Editing a minibinder against ribosome maturation factor RimM

The target is RimM from Myxococcota, possibly a single domain of it: MARDSSEFLEIGYVARPHGIRGELRVVTHEPSSSTLLSVSRMAIADAVYEVASVRAVSGGGSADGAFLVRLRGLGDRNAAELLRGRPVGVARDELPLEDDEVFLADLVGCAVVLEDGTAYGVIAAIDAGPQDRLVIHDGEVERLLPLVSEFVLDVDLEAERVVVAPPEGLPESPRR

The starting binder has 74 residues: RKDRFRLKKPEIVYDLVTPIDGNPLHIWIDSDGDLVVIVSVDSDDRDERDRVERLAWEFAYRVQREWRRWRRRQ

Predicted complex (target, then binder):
Amino acid sequence: MARDSSEFLEIGYVARPHGIRGELRVVTHEPSSSTLLSVSRMAIADAVYEVASVRAVSGGGSADGAFLVRLRGLGDRNAAELLRGRPVGVARDELPLEDDEVFLADLVGCAVVLEDGTAYGVIAAIDAGPQDRLVIHDGEVERLLPLVSEFVLDVDLEAERVVVAPPEGLPESPRR
Amino acid sequence: RKDRFRLKKPEIVYDLVTPIDGNPLHIWIDSDGDLVVIVSVDSDDRDERDRVERLAWEFAYRVQREWRRWRRRQ
């Protein structure tokens, strides 16, 4: 199944309302990201809002990755308060992606094969940590494979297939 | 917190294999200074595996920091 270019990907969250006219303080997960300054829509709490304005919270003493956002149709603090703590998504087509990059979310659901074509399971999730890991389910077995290019050799999103070369001795666990 | 994975990797420029609390630990550092850490824990106990993995990462961060200091002096 092809990926929908209108899918929204989480890039941050609503820290708190700002002021009385419905502005939101939004914090990006990547502190150096400036993506929010150029987006036209944000998905929050199962709704999609058109962006009226965004400005960075600048100056020394402001948290990195913080932005003040005004959304069309969100005009008072009570409405903004309902969004506190909720994830903020941005449309996939508004996120820049280099030719040799793939979104982590796109890996979930892909079949995994070894270099020789042997089936190795399906990616069920990404295990976040200091080193992200692919959670691979293969029958009743679960494998946690470090998400690094030494082990992940090729990604074909149209075929929903990932080729891997796992290290020797990679632990297996019962699937949870 | 990353949202993407890059298929082309930088070259591995440092490689260390050492035990951590009796378990094999392999640390790689690539040319960008990023770590790959693999530790083999021969135990069915989740708490023991988590403990050893934590120790492995604490050690790996120290190795990375010292490697970065050394590289800057070159």
């Amino acid at each position: 199944m092809a990926r929908d270019s209108s899918e929204f990907l989480e890039i941050g969250y609503v820290a708190r309302p700002h002021g009385i006219r419905g502005e939101l303080r939004v914090v990006t997960h990547e502190p150096s990201s400036s993506t929010l300054l150029s987006v036209s829509r944000m998905a929050i709490a199962d709704a999609v809002y058109e962006v009226a304005s965004v400005r960075a919270v600048s100056g020394g003493g402001s948290a990195d990755g913080a932005f003040l956002v005004r959304l069309r149709g969100l005009g008072d603090r009570n409405a903004a308060e309902l969004l506190r703590g909720r994830p903020v998504g941005v449309a996939r087509d508004e996120l820049p992606l280099e030719d040799d990059e793939v979104f982590l979310a796109d890996l979930v659901g892909c079949a995994v094969v070894l270099e020789d074509g042997t089936a190795y399971g399906v990616i069920a999730a990404i295990d976040a940590g200091p080193q992200d890991r692919l959670v691979i389910h293969d029958g009743e077995v679960e494998r946690l494979l470090p998400l690094v290019s030494e082990f992940v050799l090729d990604v074909d999103l149209e075929a929903e297939r990932v080729v891997v070369a796992p290290p020797e001795g990679l632990p297996e666990s019962p699937r949870r | 917190r990353k949202d993407r994975f890059r298929l082309k990797k930088p070259e591995i420029v440092y490689d260390l294999v050492t035990p951590i609390d009796g378990n094999p630990l392999h640390i790689w550092i690539d040319s960008d200074g990023d770590l790959v850490v693999i530790v083999s824990v021969d135990s069915d106990d989740r708490d023991e595996r988590d403990r050893v993995e934590r120790l492995a990462w604490e050690f790996a961060y120290r190795v990375q920091r010292e490697w970065r200091r050394w590289r800057r002096r070159q």

The binder's first strand and its flanking loops run along the target, pairing backbone to backbone with target Asp100, Val102 and Leu104. Other binder side chains cover the target stretch from Leu147 to Val155, a largely hydrophobic surface that includes the acidic Glu150. The binder's helix meets target Pro130, Gln131 and Arg133. All structures and outcomes here are computed predictions, untested by experiment.

1. The first candidate makes the edits Asp3→Leu and Leu35→Arg. Binder Asp3, in a loop, shares a backbone hydrogen bond with target Leu104, while Leu35, on the fourth strand, grazes target Gln131. Would this variant bind more weakly than the starting design, or more strongly? Prediction: More weakly, most likely. No reliable bound arrangement emerges, so there are no new contacts to show which edit is responsible. The starting design remains the current lead.

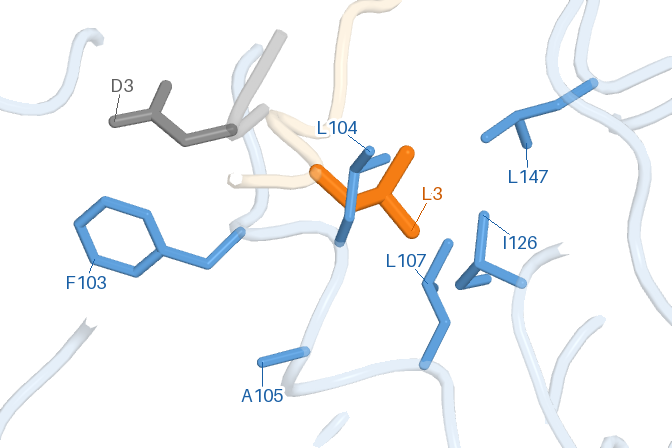
Asp3→Leu is overlaid on the earlier design's pose near target Phe103, Leu104 and Leu147, with the old side chain gray, the new one orange and target residues blue. These views use one predicted model apiece and draw its polar contacts as dashes; some don't hold up in repeat predictions, and the text doesn't count them.

2. Binder Arg6, on the first strand, forms salt bridges with target Asp100 and Glu101, and Glu53, on the helix, forms one with target Arg133. Good or bad for binding: Arg6→Leu with Glu53→Phe? Prediction: Bad. The binder cannot be placed with confidence. Neither new side chain can form a salt bridge, so lost charge pairing is a plausible cause, though the two edits cannot be separated.

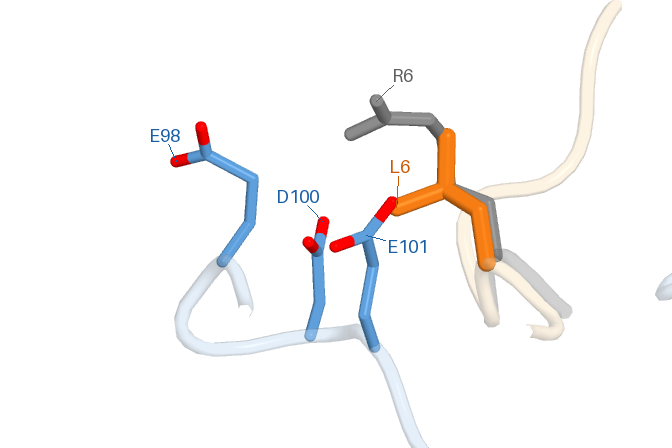
Arg6→Leu is shown with target Glu98, Asp100 and Glu101.

3. In a binder loop, Leu7 bonds to the backbone of target Asp100 and rests against target Asp154 and Val155. Binder Lys9 touches target Ser149 and pairs with target Glu150. Can you tell whether Leu7→Tyr with Lys9→His damages the interface? Prediction: Yes, binding likely suffers. The bound geometry is uncertain. Tyrosine may be too bulky here, or the shorter, mostly neutral histidine may be a poor substitute for lysine.

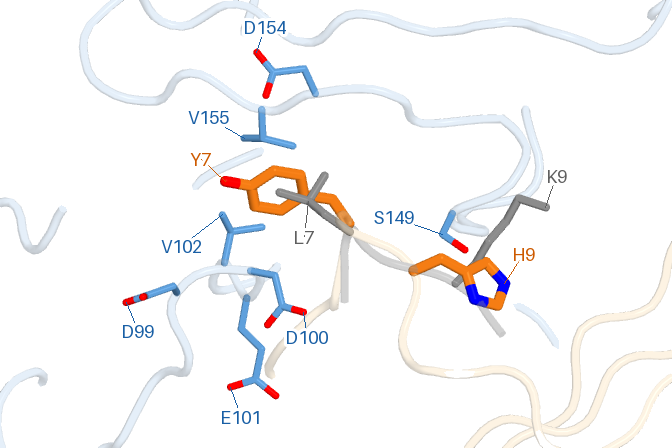
Leu7→Tyr and Lys9→His appear among target Asp100, Ser149, Asp154 and Val155.

4. This candidate combines Asp3→Arg with Val36→Tyr. Binder Asp3 holds target Leu104 through its backbone, and Val36, on the fourth strand, sits against target Val148. Plainly put, does the pair help or harm binding? Prediction: It harms. No dependable complex is found. A large ring might crowd the space that valine fills, but the arginine could also contribute.

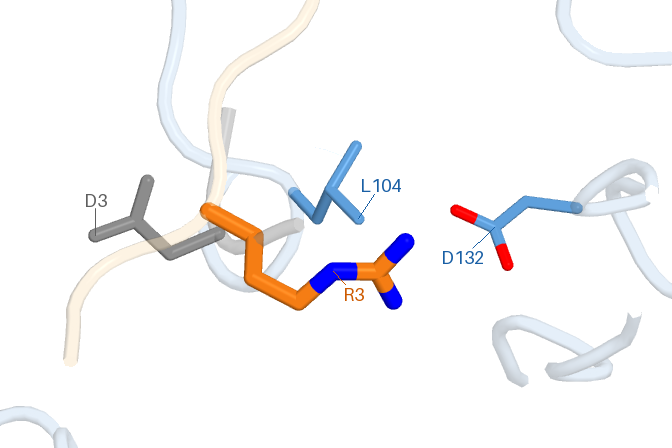
Asp3→Arg is overlaid on the earlier design's pose beside target Leu104 and Asp132.

5. Binder Trp28, on the third strand, lies against target Glu150 and Phe151, while Asp3 has its backbone bond to target Leu104. Up, down or flat: binding after Asp3→Ile and Trp28→Arg? Prediction: Flat. Ile3 keeps the backbone bond and reaches target Leu95, and Arg28 trades ring packing for a salt bridge with target Glu150. Binder Arg4 also switches its salt bridge from target Glu101 to Glu30. Gains and losses may cancel, and neither edit is kept.

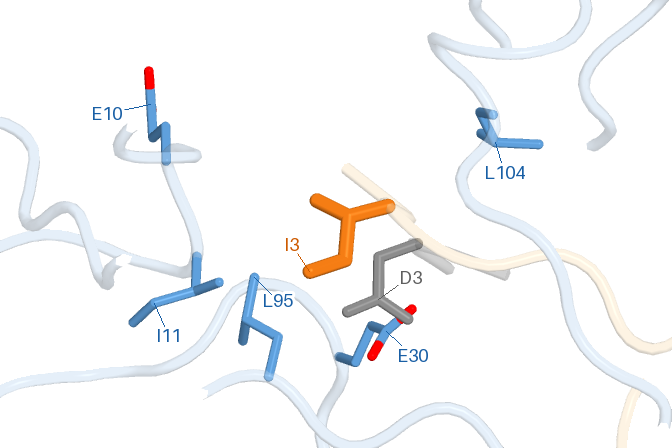
Asp3→Ile is shown with target Ile11, Glu30, Leu95 and Leu104.

6. Binder Lys2, in the opening loop, only brushes target Leu104 and Asp132, and Ala56, on the helix, has no lasting target contact. Would a variant with Lys2→Pro and Ala56→Phe bind more weakly than the current lead, or more strongly? Prediction: Much more weakly, most likely. The binder has no convincing placement, and the old contacts do not explain so large a drop. Proline might distort the nearby backbone pairing, or phenylalanine might disturb the binder's fold.

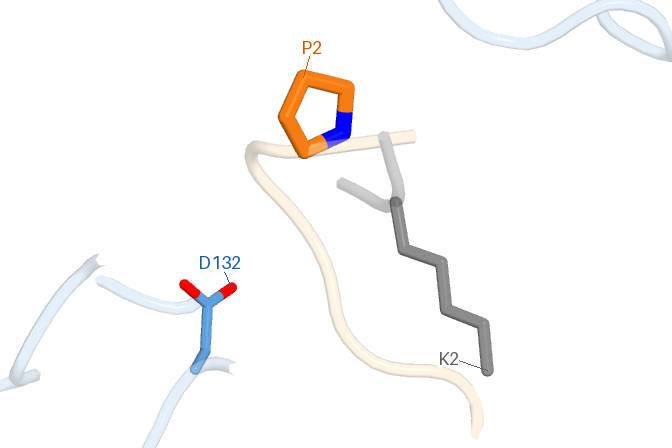
Lys2→Pro appears beside target Asp132.

7. Binder Val36 contacts target Val148, whereas Glu58, on the helix, has no consistent target partner. Good or bad for binding: Val36→Thr with Glu58→Arg? Prediction: Neither good nor bad. Thr36 still meets target Val148, Arg58 finds no partner, and binder Ile38 picks up target Pro146. Threonine has nearly the same branched shape as valine, which probably preserves the fit. The current lead is unchanged.

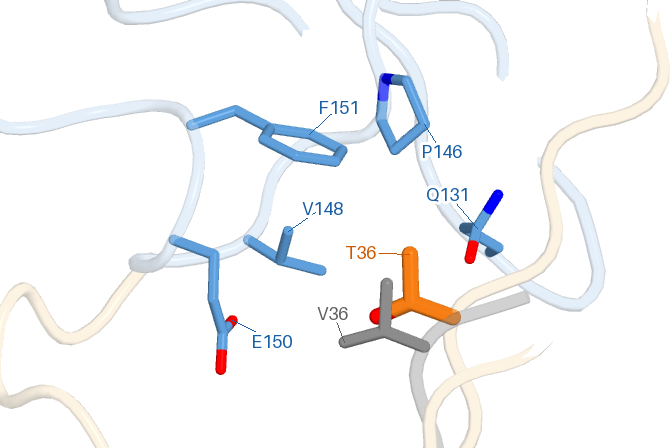
Val36→Thr is shown among target Pro146, Val148 and Phe151.

8. Binder Phe5, on the first strand, bonds to the backbone of target Val102 and nestles among target Val102, Leu147, Val148, Ser149 and Val152. Binder Leu35 scarcely reaches target Gln131. Would you say that Phe5→Met with Leu35→Phe damages the interface? Prediction: Yes, binding likely suffers. The new contacts cannot be assigned reliably. Flexible methionine may fill this hydrophobic site less well, or the ring at position 35 may fit poorly.

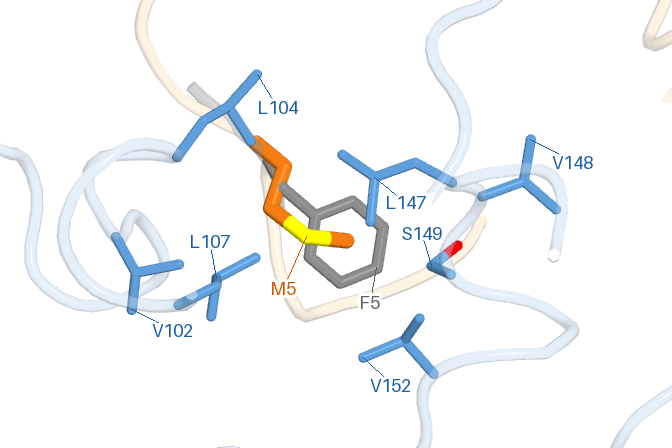
Phe5→Met appears with target Val102, Leu147, Val148 and Val152.

9. Next come two loop edits, Arg1→Met and Ile12→Ala. Binder Arg1 forms a salt bridge with target Glu10 and both touches and hydrogen-bonds to target His29. Binder Ile12 leans on target Glu150. Do these edits help or harm binding? Prediction: They harm it. No trustworthy bound structure results. One edit removes a charge and the other trims a packing surface, and either loss could matter.

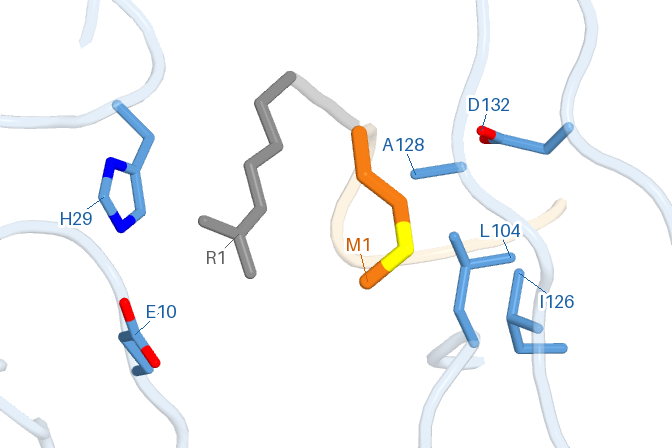
Arg1→Met is overlaid on the earlier design's pose, with target Glu10, His29 and Asp132 drawn.

10. Binder Arg4, on the first strand, hydrogen-bonds to the backbone of target Pro96, lies along target Leu97 and Phe103, and pairs with target Glu101. Binder Trp57, on the helix, covers target Pro130 and Gln131. Up, down or flat: binding after Arg4→Phe and Trp57→Ile? Prediction: Down. How this variant sits is unclear. Phenylalanine cannot make arginine's polar bonds and isoleucine offers less surface than tryptophan, so either edit may be costly.

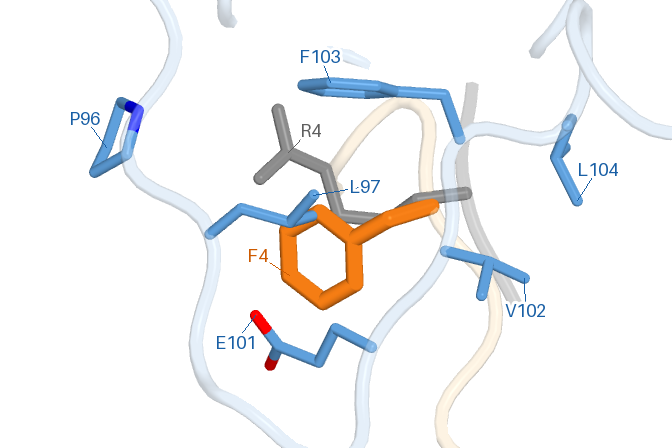
Arg4→Phe is shown with target Pro96, Leu97, Glu101 and Phe103.

11. Binder Phe5 occupies the hydrophobic site around target Val102 and Leu147, while Lys8, in a loop, skims target Asp100 and Ser149. Would Phe5→Ile with Lys8→Asn make binding weaker than in the current lead, or stronger? Prediction: Probably neither; roughly equal. Ile5 keeps the backbone bond to target Val102 and settles against target Leu104 and Leu147. Asn8 adds a backbone hydrogen bond with target Ser149, and binder Val36 and Ile38 reach target Pro146. These additions may offset the missing ring. Neither edit is carried forward.

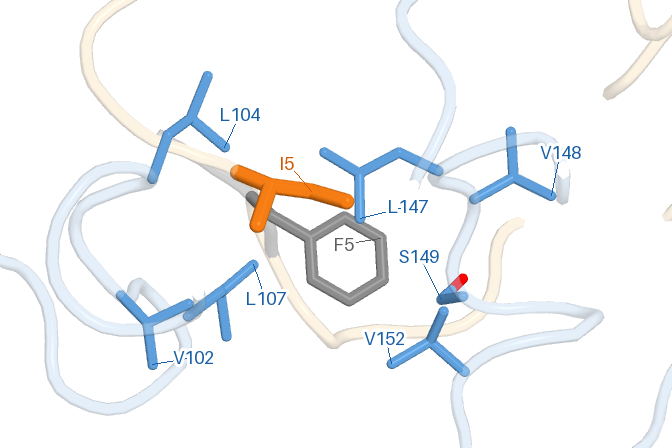
Phe5→Ile appears among target Val102, Leu104, Leu147 and Val152.

12. Binder Pro10 lies in a loop and Pro19 on the second strand, and neither makes sustained contact with the target. Good or bad for binding: Pro10→Val with Pro19→Arg? Prediction: Good, by a large margin. Val10 rests against target Glu150, while Arg19 has no regular target partner. Binder Arg6 gains a backbone hydrogen bond with target Ser149, which binder Phe5 stops touching, and binder Trp28 and Val36 reach target Pro167 and Pro146, respectively. Removing proline's backbone constraint may let the loop settle more closely. This candidate, with both edits, becomes the current lead.

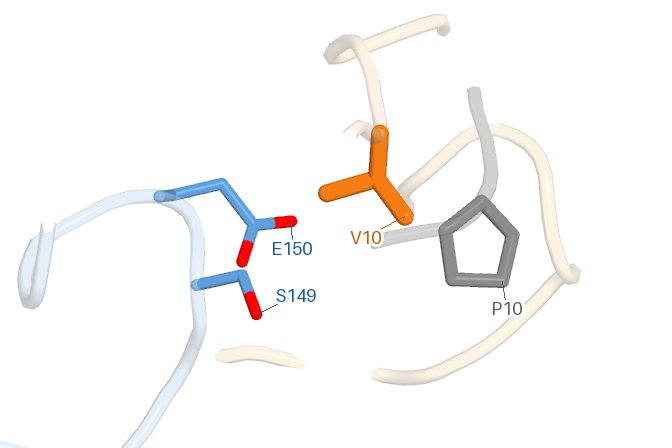
Pro10→Val is shown beside target Ser149 and Glu150.

13. On the binder's helix, Glu53 pairs with target Arg133, and Tyr61 makes only glancing contact with target Pro130. Can you tell whether Glu53→Lys with Tyr61→Ala damages the interface? Prediction: Yes, binding likely suffers greatly. Neither new residue holds on to the target. Swapping an acid for a base removes the salt bridge and may repel the target arginine, although the loss of the tyrosine could also count.

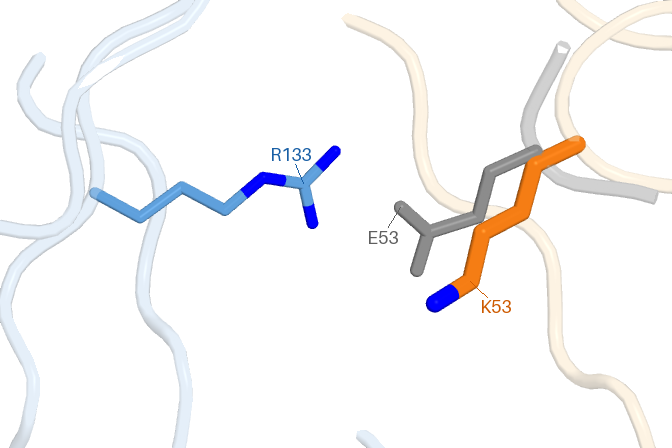
Glu53→Lys appears with target Arg133.

14. This candidate makes the edits Val10→Pro and Asp30→Asn. Binder Val10 touches target Glu150, and binder Asp30, on the third strand, puts a negative charge near that same acid. Does the pair help or harm binding? Prediction: It harms, severely. Pro10 and Asn30 hardly reach target Glu150, and binder Arg6 loses its bond to target Ser149. That bond appears when proline leaves position 10 and vanishes when it returns, even with Arg19 present, suggesting that position 10 matters in both results.

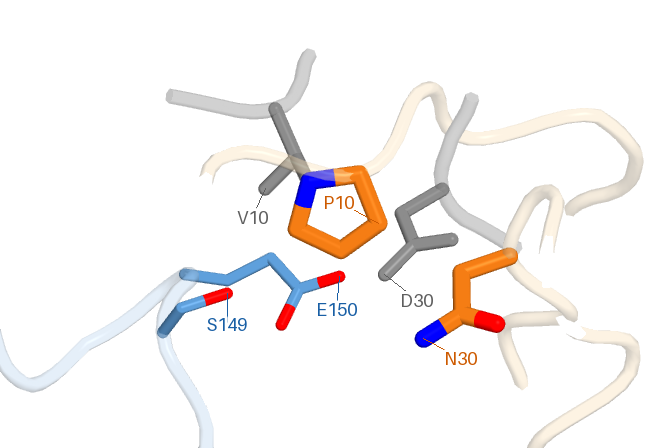
Val10→Pro and Asp30→Asn are shown with target Ser149 and Glu150.

15. In the current lead, Asp3 offers just its backbone bond to target Leu104, and Asp30 still sits near the like charge of target Glu150. Up, down or flat: binding after Asp3→Trp and Asp30→Asn? Prediction: Up. Trp3 retains the backbone bond, spreads over target Ile11, Leu95 and Phe103, and hydrogen-bonds to target Glu30. Asn30 touches and hydrogen-bonds to target Glu150. Binder Arg4 gains a salt bridge with target Glu30 but lets go of target Pro96 and Phe103. Covering a hydrophobic patch and relieving repulsion may both contribute. Both edits join the current lead.

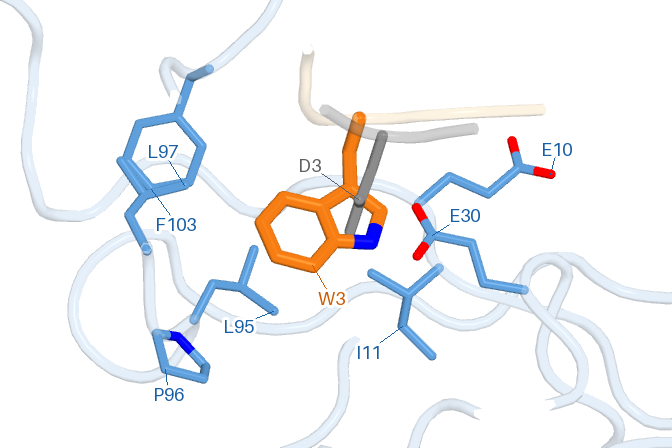
Asp3→Trp appears among target Ile11, Glu30, Leu95 and Phe103.

16. Binder Trp3 now covers target Ile11, Leu95 and Phe103, and Asn30 bonds to target Glu150. Would a variant with Trp3→Arg and Asn30→Asp bind more weakly than the current lead, or more strongly? Prediction: More weakly, most likely. Arg3 stays against target Leu104 and forms a salt bridge with target Asp132, but leaves the hydrophobic patch. Asp30 loses hold of target Glu150. The new charge pair apparently cannot make up for the combined losses, and the edits are dropped.

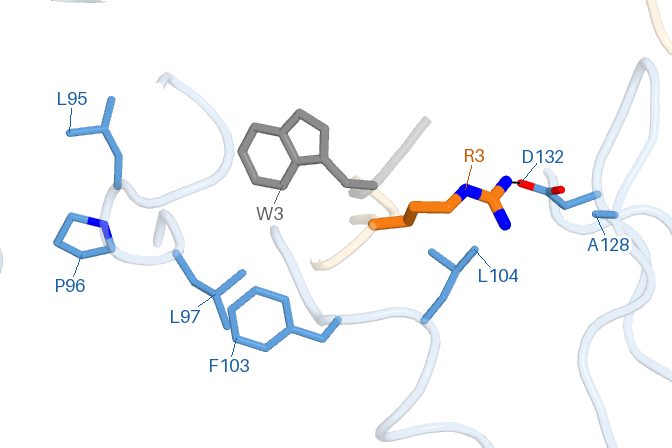
Trp3→Arg is shown with target Leu95, Phe103, Leu104 and Asp132.

The best design is candidate 15, which carries Asp3→Trp, Pro10→Val, Pro19→Arg and Asp30→Asn. It is predicted to bind far better than the starting design, with a confidently modelled interface.

Its sequence is: RKWRFRLKKVEIVYDLVTRIDGNPLHIWINSDGDLVVIVSVDSDDRDERDRVERLAWEFAYRVQREWRRWRRRQ

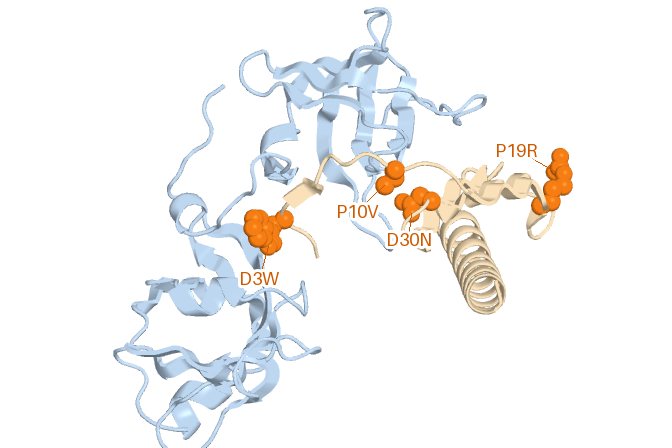
The whole final complex shows the target in pale blue and the binder in pale orange, with side chains that differ from the start as orange spheres.

For this target, the predictions favor a binder whose residues 3, 5 and 7 pair with the backbone of target Leu104, Val102 and Asp100. Along that stretch they favor a large aromatic at binder position 3, arginines at 4 and 6 facing target acids, and a hydrophobic side chain at 5, where phenylalanine is retained and isoleucine appears tolerated. Around target Glu150, they favor valine at binder position 10 and a neutral hydrogen-bond donor at 30. A compact branched residue at binder position 36, an acid at 53 facing target Arg133, and tryptophan at 57 over target Pro130 complete the main contacts.

Because the edits come in pairs, these preferences remain inferences. Within that limit, the predictions argue against proline at binder position 10, like charges opposite target Glu150 or Arg133, and hydrophobic replacements for the binder's salt-bridging residues.